The target was a DUF5640 domain-containing protein: MSCFAFFTIFLLTACGASTQDNLQSQKWNVVATNGEAYTASFGQDTITFTFAGISMGFSYSIDGDVLTMERQDSDEGPISFNIEKNSDEYTFTAQTEDVKDQYGDLTLSEAK

The starting binder was this nanobody, numbered sequentially rather than by an antibody scheme: EVQLVESGGGLVQAGGSLRLSCVASGIGANVENVAWYRQPPGNERDWVATIFLGVELLADSVKGRFTVSRDNAKNTLYLQMNSLEPEDTATYYCWDYLSDIWGQGTLVTVSS

Predicted complex (target, then binder):
Amino acid sequence: MSCFAFFTIFLLTACGASTQDNLQSQKWNVVATNGEAYTASFGQDTITFTFAGISMGFSYSIDGDVLTMERQDSDEGPISFNIEKNSDEYTFTAQTEDVKDQYGDLTLSEAK
Amino acid sequence: EVQLVESGGGLVQAGGSLRLSCVASGIGANVENVAWYRQPPGNERDWVATIFLGVELLADSVKGRFTVSRDNAKNTLYLQMNSLEPEDTATYYCWDYLSDIWGQGTLVTVSS
Repeated sequence: MSCFAFFTIFLLTACGASTQDNLQSQKWNVVATNGEAYTASFGQDTITFTFAGISMGFSYSIDGDVLTMERQDSDEGPISFNIEKNSDEYTFTAQTEDVKDQYGDLTLSEAK
Repeated sequence: EVQLVESGGGLVQAGGSLRLSCVASGIGANVENVAWYRQPPGNERDWVATIFLGVELLADSVKGRFTVSRDNAKNTLYLQMNSLEPEDTATYYCWDYLSDIWGQGTLVTVSS
């Protein structure tokens, strides 16, 4: 009679967890293709954009290479970007024309 | 180089209205990174109003009385000030926070 070893349950690791950790580790300078420039700070589930000392908050999640965010004080629909890392920068590319028109495509570089 | 010029200030009675203009000029000038500030006599400059990511943002002290709007074809940021109070007496400035350029200011005096 032969007995075989147990199957270990695989714990699923979200692909976006290491990207989210990197974004959370520091503040970012943002330059947008719509002409705006600001800073971004990533919390556990909230992004804060800061423009001239004024802050606007978004809830967010990352699933794979897609960031989805929603403005906390509005019934504006979800805002989605494709994430790409290039060296020490991130590029957030708007998924729709409406998002691109309002937010642009974003380049994030380390804030000092 | 961007230059900013405010206009529309003056003497007005409490309860009155004024509309201020901030015109950006120079190569590449726009008002997409421009905010309204004010400096009451003997005090620090305080943020008043801006448009960020297509959203009108107002300081609590002016909500419901002031509105901010933009005409990109004219490179102009407007501040509509209604129901003026003596506490609104200040020099009003616009600031391009990307280039760190201030306008010369326009004086608003609200008499009781």

All the structures and binding outcomes here were computed, and none was measured.

The first mutant took the edit L57S; it was predicted to bind about as well as the starting design, our first reference. In the binder's CDR2, Leu57 had rested against the target's Met56, whereas the small, polar serine only grazed target Ile54. A backbone hydrogen bond from binder Leu53 to target Gln102 also disappeared. Neither lost contact seemed essential, but with no gain, the reference stayed.

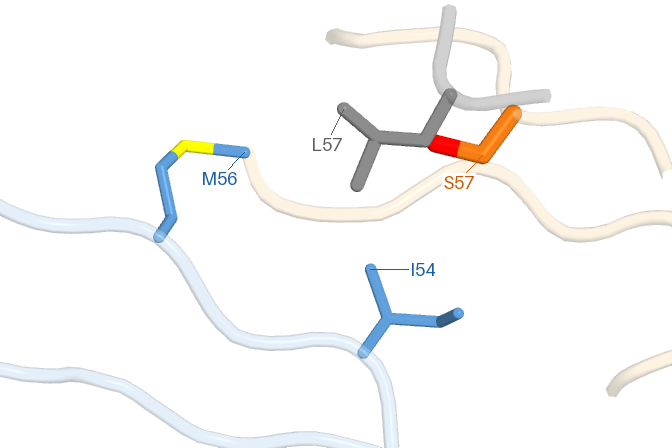
L57S, with the old side chain in gray, the new one in orange, and target Ile54 and Met56 in blue. Throughout, dashed lines are the polar contacts of just the one model drawn; some don't hold up in repeat predictions, and the text doesn't count them.

Next came a mutant carrying T50W, which fell far below the reference in predicted binding. The binder's Thr50, in CDR2, had sat against the ring of target Phe51. With tryptophan there, the complex could not be modelled reliably. A likely reading is that a space suited to threonine could not hold two fused rings.

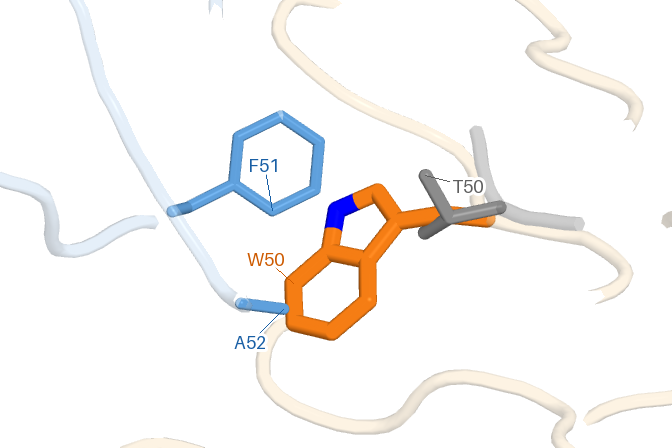
T50W beside target Phe51 and Ala52.

In silico, E32A, N33R and I51K together raised affinity. In the binder's CDR1, Ala32 settled against target Gly35 and Glu36, which the glutamate had only brushed. Binder Arg33 kept the asparagine's hydrogen bond to the backbone of target Gly35, though not the one to Ala37, and Lys51 in CDR2 scarcely reached target Glu36. All three edits made the binder more positive near that acidic residue, which may have helped, although none was tested alone. This mutant became the reference.

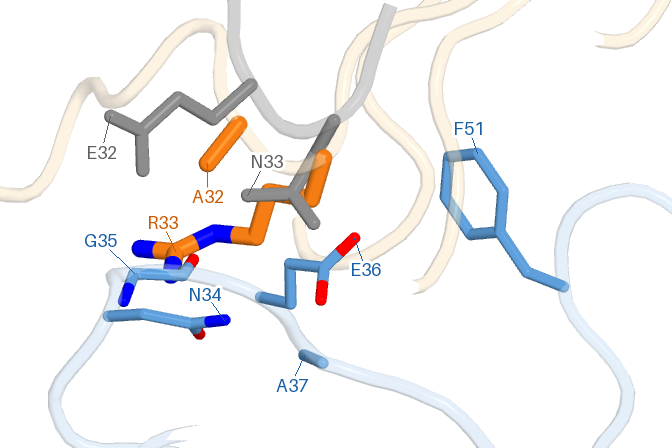
N33R and E32A near target Gly35, Glu36, Ala37 and Phe51.

The next edit was G54D; the binder was now expected to bind less readily. Its Gly54, in CDR2, had hardly met target Gln102, and aspartate made fuller contact there. Why would more contact hurt? Perhaps the charge was costly to shield from water, or the loop needed a backbone shape that glycine adopts easily.

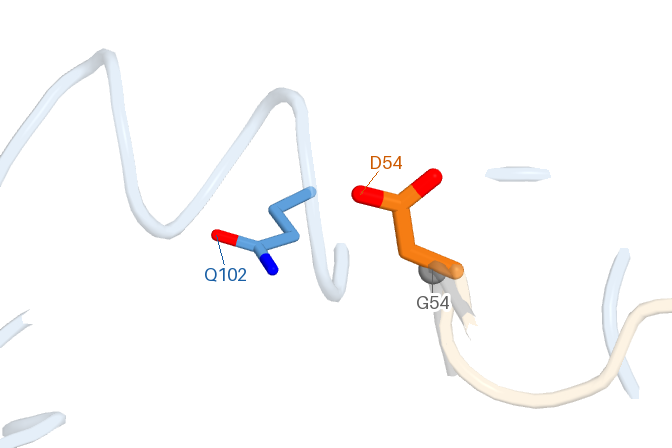
G54D next to target Gln102.

A mutant carrying L98I underperformed the reference by a wide margin in computed binding. Leu98, in the binder's CDR3, had leaned on target Ala37, and with isoleucine no trustworthy bound structure emerged. The two side chains are isomers, but isoleucine branches closer to the backbone. That might have disturbed the loop, though there were no new contacts to confirm it.

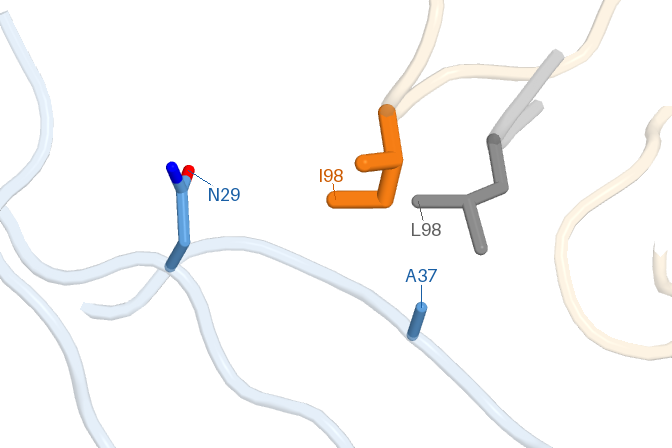
L98I with target Asn29 and Ala37.

By calculation, G54S with W95R lowered affinity. The binder's Ser54 gained a hydrogen bond to the backbone of target Gln102. In CDR3, however, Trp95 had covered target Ala52, while arginine found no lasting partner, and binder Leu98 came away from target Ala37. The lost nonpolar packing may have outweighed the new bond, but either edit could have been responsible.

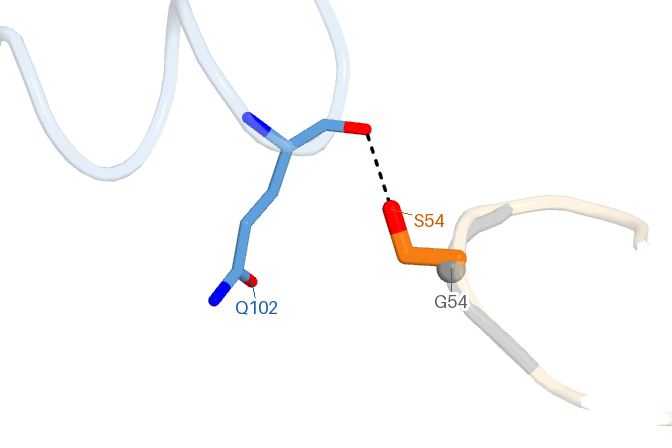
G54S beside target Gln102.

Then came F52L, L53A and Y97F; the binder was now predicted to bind far less readily. Its Phe52 and Leu53, in CDR2, had engaged a largely aromatic patch of the target. Leucine at 52 lost target Thr50, and alanine at 53 kept the backbone hydrogen bond to target Glu36 but no longer reached Met56 or Phe58. In CDR3, Phe97 traded target Ala37 and Tyr38 for Ala52. The smaller side chains probably left the hydrophobic patch underfilled.

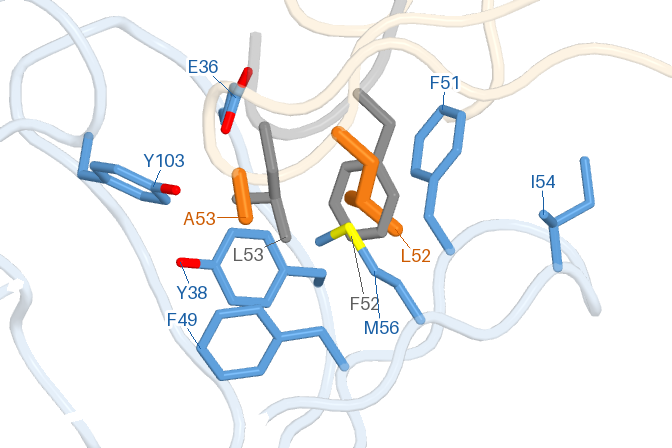
L53A and F52L among target Tyr38, Phe49, Phe51, Met56 and Tyr103.

The mutant with G54L and L98F trailed far behind the reference in modelled binding. Binder Leu54 added packing against target Gln102 and Tyr103, and binder Phe98 still met target Ala37. Yet the binder's Ala35, Trp95 and Tyr97 lost their contacts with the target's Phe51, Ala52 and Ala37, respectively. Extra bulk at one or both sites may have pushed the rest of the interface out of place.

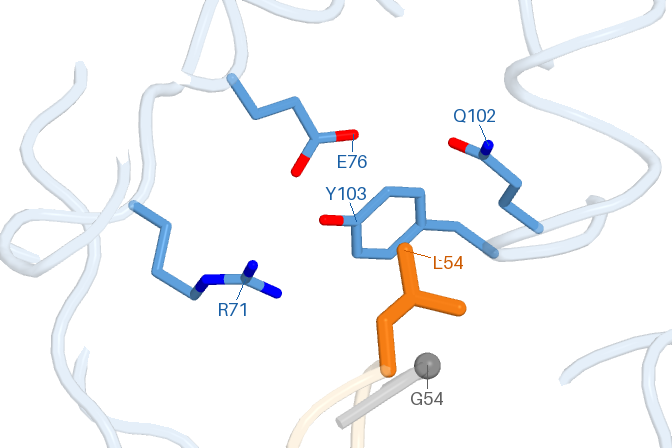
G54L near target Arg71, Glu76, Gln102 and Tyr103.

In silico, N30Q reduced affinity. Asn30, in the binder's CDR1, had lain against target Gly35, and glutamine only skimmed it. Binder Phe52 also lost touch with target Thr50. Glutamine offers the same amide on a chain one carbon longer, so the likely problem was length, against a glycine where the target presents only backbone.

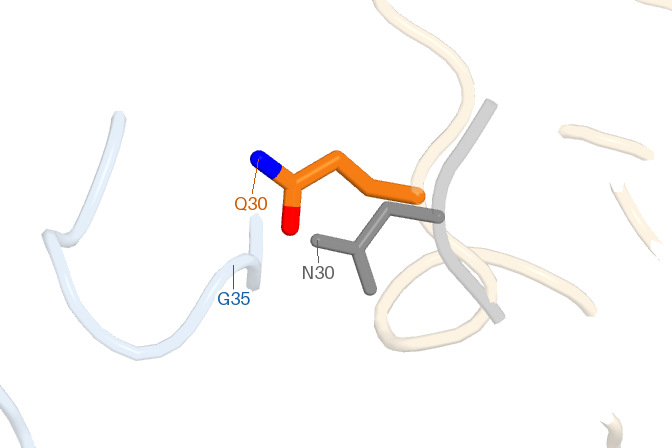
N30Q next to target Gly35.

The next mutant took N30R, R33M and T50D; its predicted binding dropped sharply. Binder Arg30 made little contact with target Gly35, and binder Met33 lacked the hydrogen bond to that residue's backbone. Binder Asp50 gave up the threonine's contact with target Phe51, plausibly because a carboxylate is a poor partner for a nonpolar ring. A new salt bridge from binder Arg70 to target Glu36 did not rescue the combination.

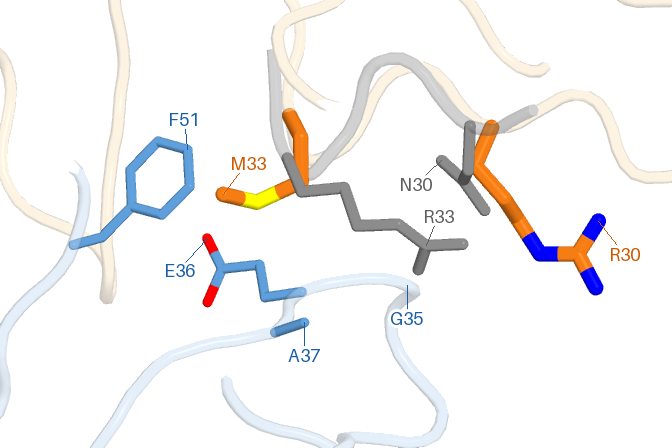
R33M and N30R with target Gly35, Glu36, Ala37 and Phe51.

A mutant carrying T50V and L53V was expected to bind less well than the reference. Both valines kept their predecessors' target partners, and CDR2 even gained contacts nearby. Farther off, binder Arg33 lost its hydrogen bond to target Gly35, and the binder's Tyr97 and Leu98 left target Tyr38 and Ala37, respectively. These modest edits may have shifted how the whole binder sat.

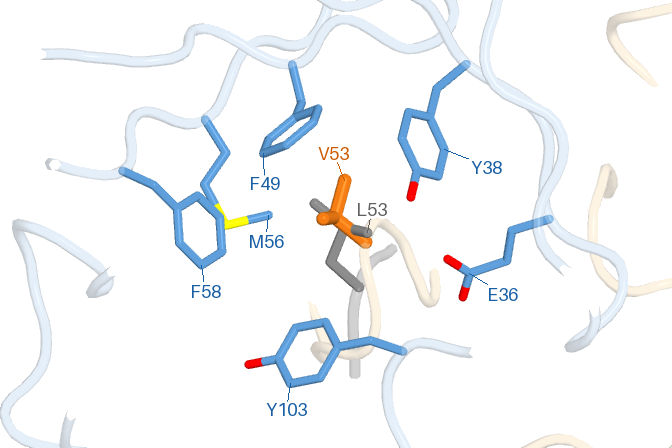
L53V among target Glu36, Tyr38, Phe49, Met56, Phe58 and Tyr103.

By calculation, V34A with L53P lowered affinity greatly, and no dependable complex was obtained. Val34 in the binder's CDR1 had only grazed target Phe51, whereas binder Leu53 had supplied both hydrophobic packing and a backbone hydrogen bond to target Glu36. Proline restricts the backbone and has no amide hydrogen, which made it the natural suspect, although shrinking Val34 could also have loosened the nanobody's fold.

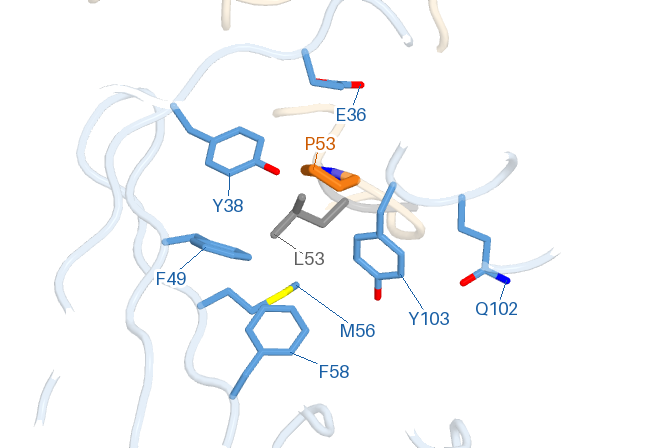
L53P with target Glu36, Tyr38, Phe49, Met56, Phe58 and Tyr103.

Then came N30S and K51I; the binder was now predicted to bind far more readily. Its Ser30 kept the contact with target Gly35 using a smaller side chain. Position 51 returned to its original isoleucine, which, like lysine, scarcely met target Glu36, so the positive charge there was apparently unnecessary. Binder Arg33 gained packing against target Glu36, and binder Leu57 regained target Met56. A closer CDR1 fit or a better supported CDR2 could have contributed, but these small contact changes did not fully explain so large a gain. This became the reference, with Ala32 and Arg33 retained.

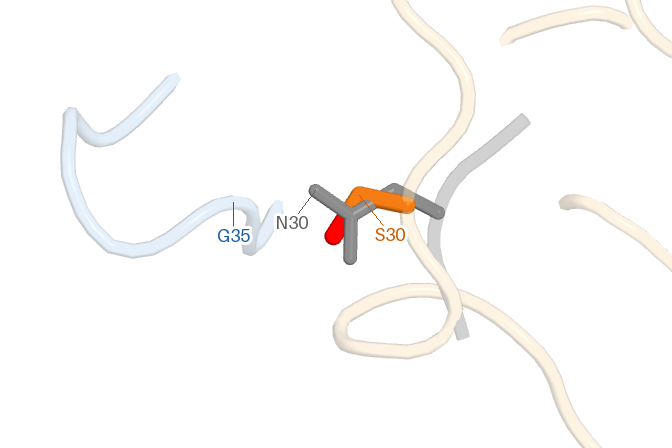
N30S beside target Gly35.

The mutant carrying V34M, L53R and V55I fell far short of that reference in computed binding, and could not be placed on the target with confidence. Binder Val34 had been marginal to the interface, and binder Val55 had touched target Met56. Arginine at 53 would have brought a charge into the hydrophobic patch, a plausible cause, though the other edits could have shared the blame.

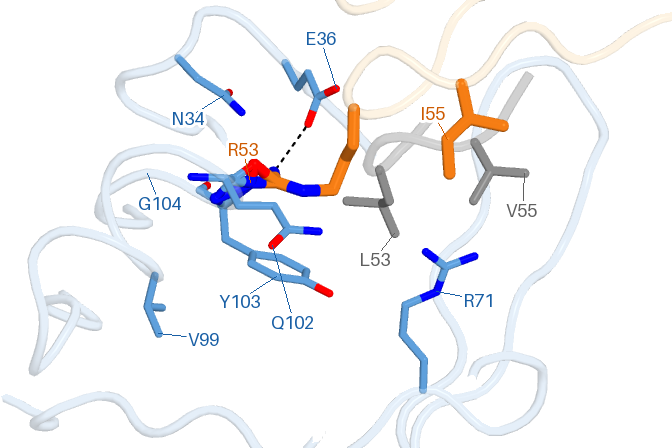
L53R and V55I near target Glu36, Arg71, Gln102 and Tyr103.

In silico, L53I, V55I and Y97P cut affinity steeply. Binder Ile53 kept the leucine's partners, and binder Ile55 added target Arg71. In CDR3, Pro97 held on to target Phe51 but exchanged Ala37 and Tyr38 for Ala52, while binder Arg33 lost its hydrogen bond to target Gly35. Removing the tyrosine ring and constraining the loop may have mattered, though an unchanged set of partners did not prove that isoleucine fitted equally well.

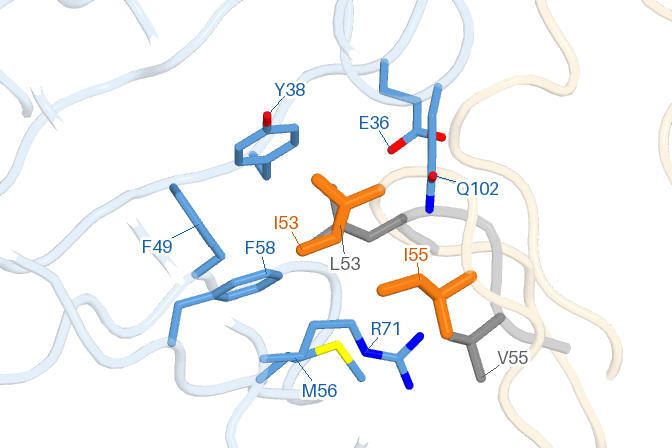
L53I and V55I among target Tyr38, Phe49, Met56, Phe58 and Arg71.

The next mutant took L53M, V55A and L98F; it was expected to bind much less readily. Neither Met53 nor Ala55 of the binder kept its predecessor's contact with target Met56. Binder Phe98 stayed on target Ala37, but binder Tyr97 left that residue and binder Ala35 left target Phe51. Both losses had also accompanied the earlier L98F, hinting that the larger ring displaced other parts of the binder.

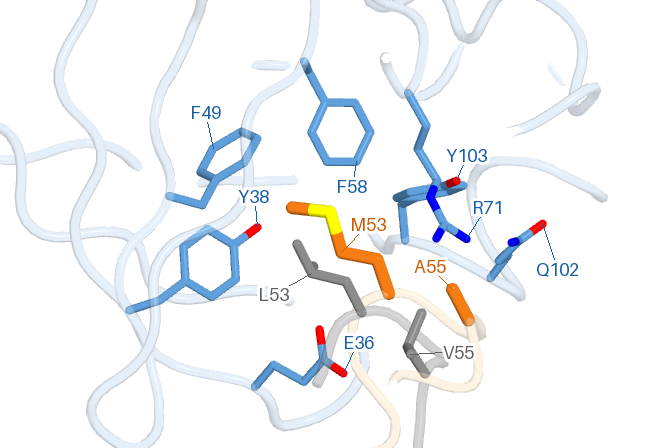
L53M and V55A with target Tyr38, Phe49, Phe58, Arg71 and Tyr103.

A mutant carrying F52L alone greatly underperformed the reference in predicted binding. The binder's Phe52 had spanned target Tyr38, Phe49, Thr50, Phe51 and Met56, and leucine lost Phe49 and Thr50. Being hydrophobic was apparently not enough; this site seemed to need the reach and flat face of a ring. The salt bridge between binder Arg70 and target Glu36 appeared here too, again without making up the loss.

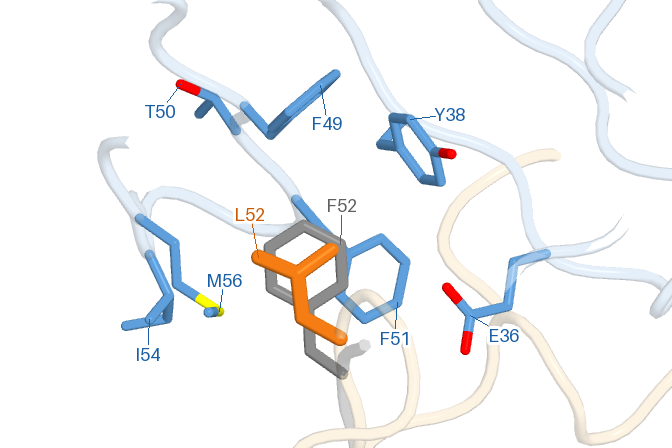
F52L among target Tyr38, Phe49, Thr50, Phe51 and Met56.

By calculation, L57F raised affinity. The binder's Phe57 lay against target Ile54 and Met56, just as leucine had, and binder Phe52 now reached target Ile54 as well. Serine had been tolerated at 57 in the starting design, so leucine may have contributed little, while a broad ring could cover these nonpolar side chains more fully. The edit was kept.

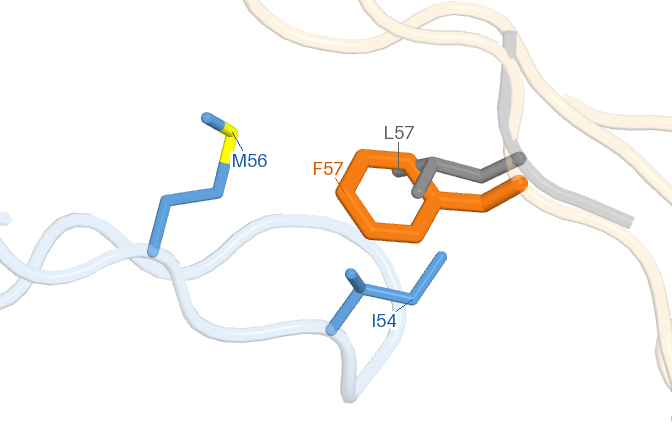
L57F beside target Ile54 and Met56.

That mutant was the best design overall, predicted to bind far better than the start, with a confidently modelled interface. It carried N30S, E32A, N33R and L57F, in this sequence: EVQLVESGGGLVQAGGSLRLSCVASGIGASVARVAWYRQPPGNERDWVATIFLGVEFLADSVKGRFTVSRDNAKNTLYLQMNSLEPEDTATYYCWDYLSDIWGQGTLVTVSS

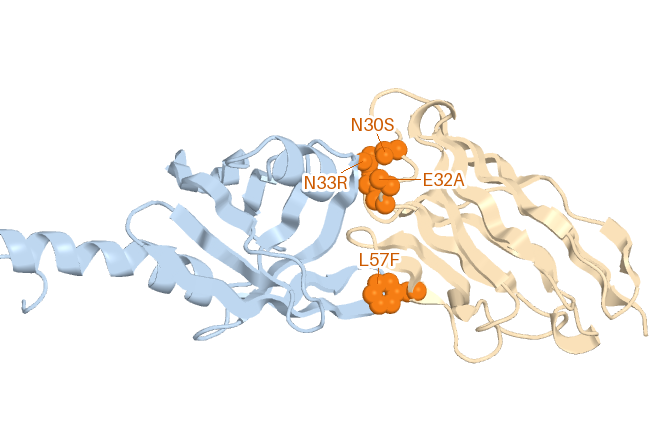
The whole final complex, with the target in pale blue, the binder in pale orange, and the side chains that differ from the start as orange spheres.

So what did this target want from a binder? Above all, the predictions favored a hydrophobic CDR2 fitted to the target's Tyr38, Phe49, Phe51, Ile54, Met56, Phe58 and Tyr103. On the binder, that meant phenylalanine at 52 and 57, compact threonine at 50 and glycine at 54. It also meant leucine at 53, with its backbone bonded to target Glu36, although every replacement there came with other edits.

Around that core, they favored small residues at binder positions 30 and 32, arginine at 33 bonding to the backbone of target Gly35, and isoleucine at 51, preferences drawn mostly from combined edits. The binder's framework Trp47 covered target Ile54, and its CDR3 residues Trp95, Tyr97 and Leu98 supplied aromatic and aliphatic packing around target Ala52 and Ala37.

The predictions went against designs with bulk or charge at binder position 50, longer side chains at 30, any tested side chain at 54, proline at 53 or 97, or even close substitutes at 52 and 98. An added hydrogen bond or salt bridge did not compensate when the existing packing was disturbed.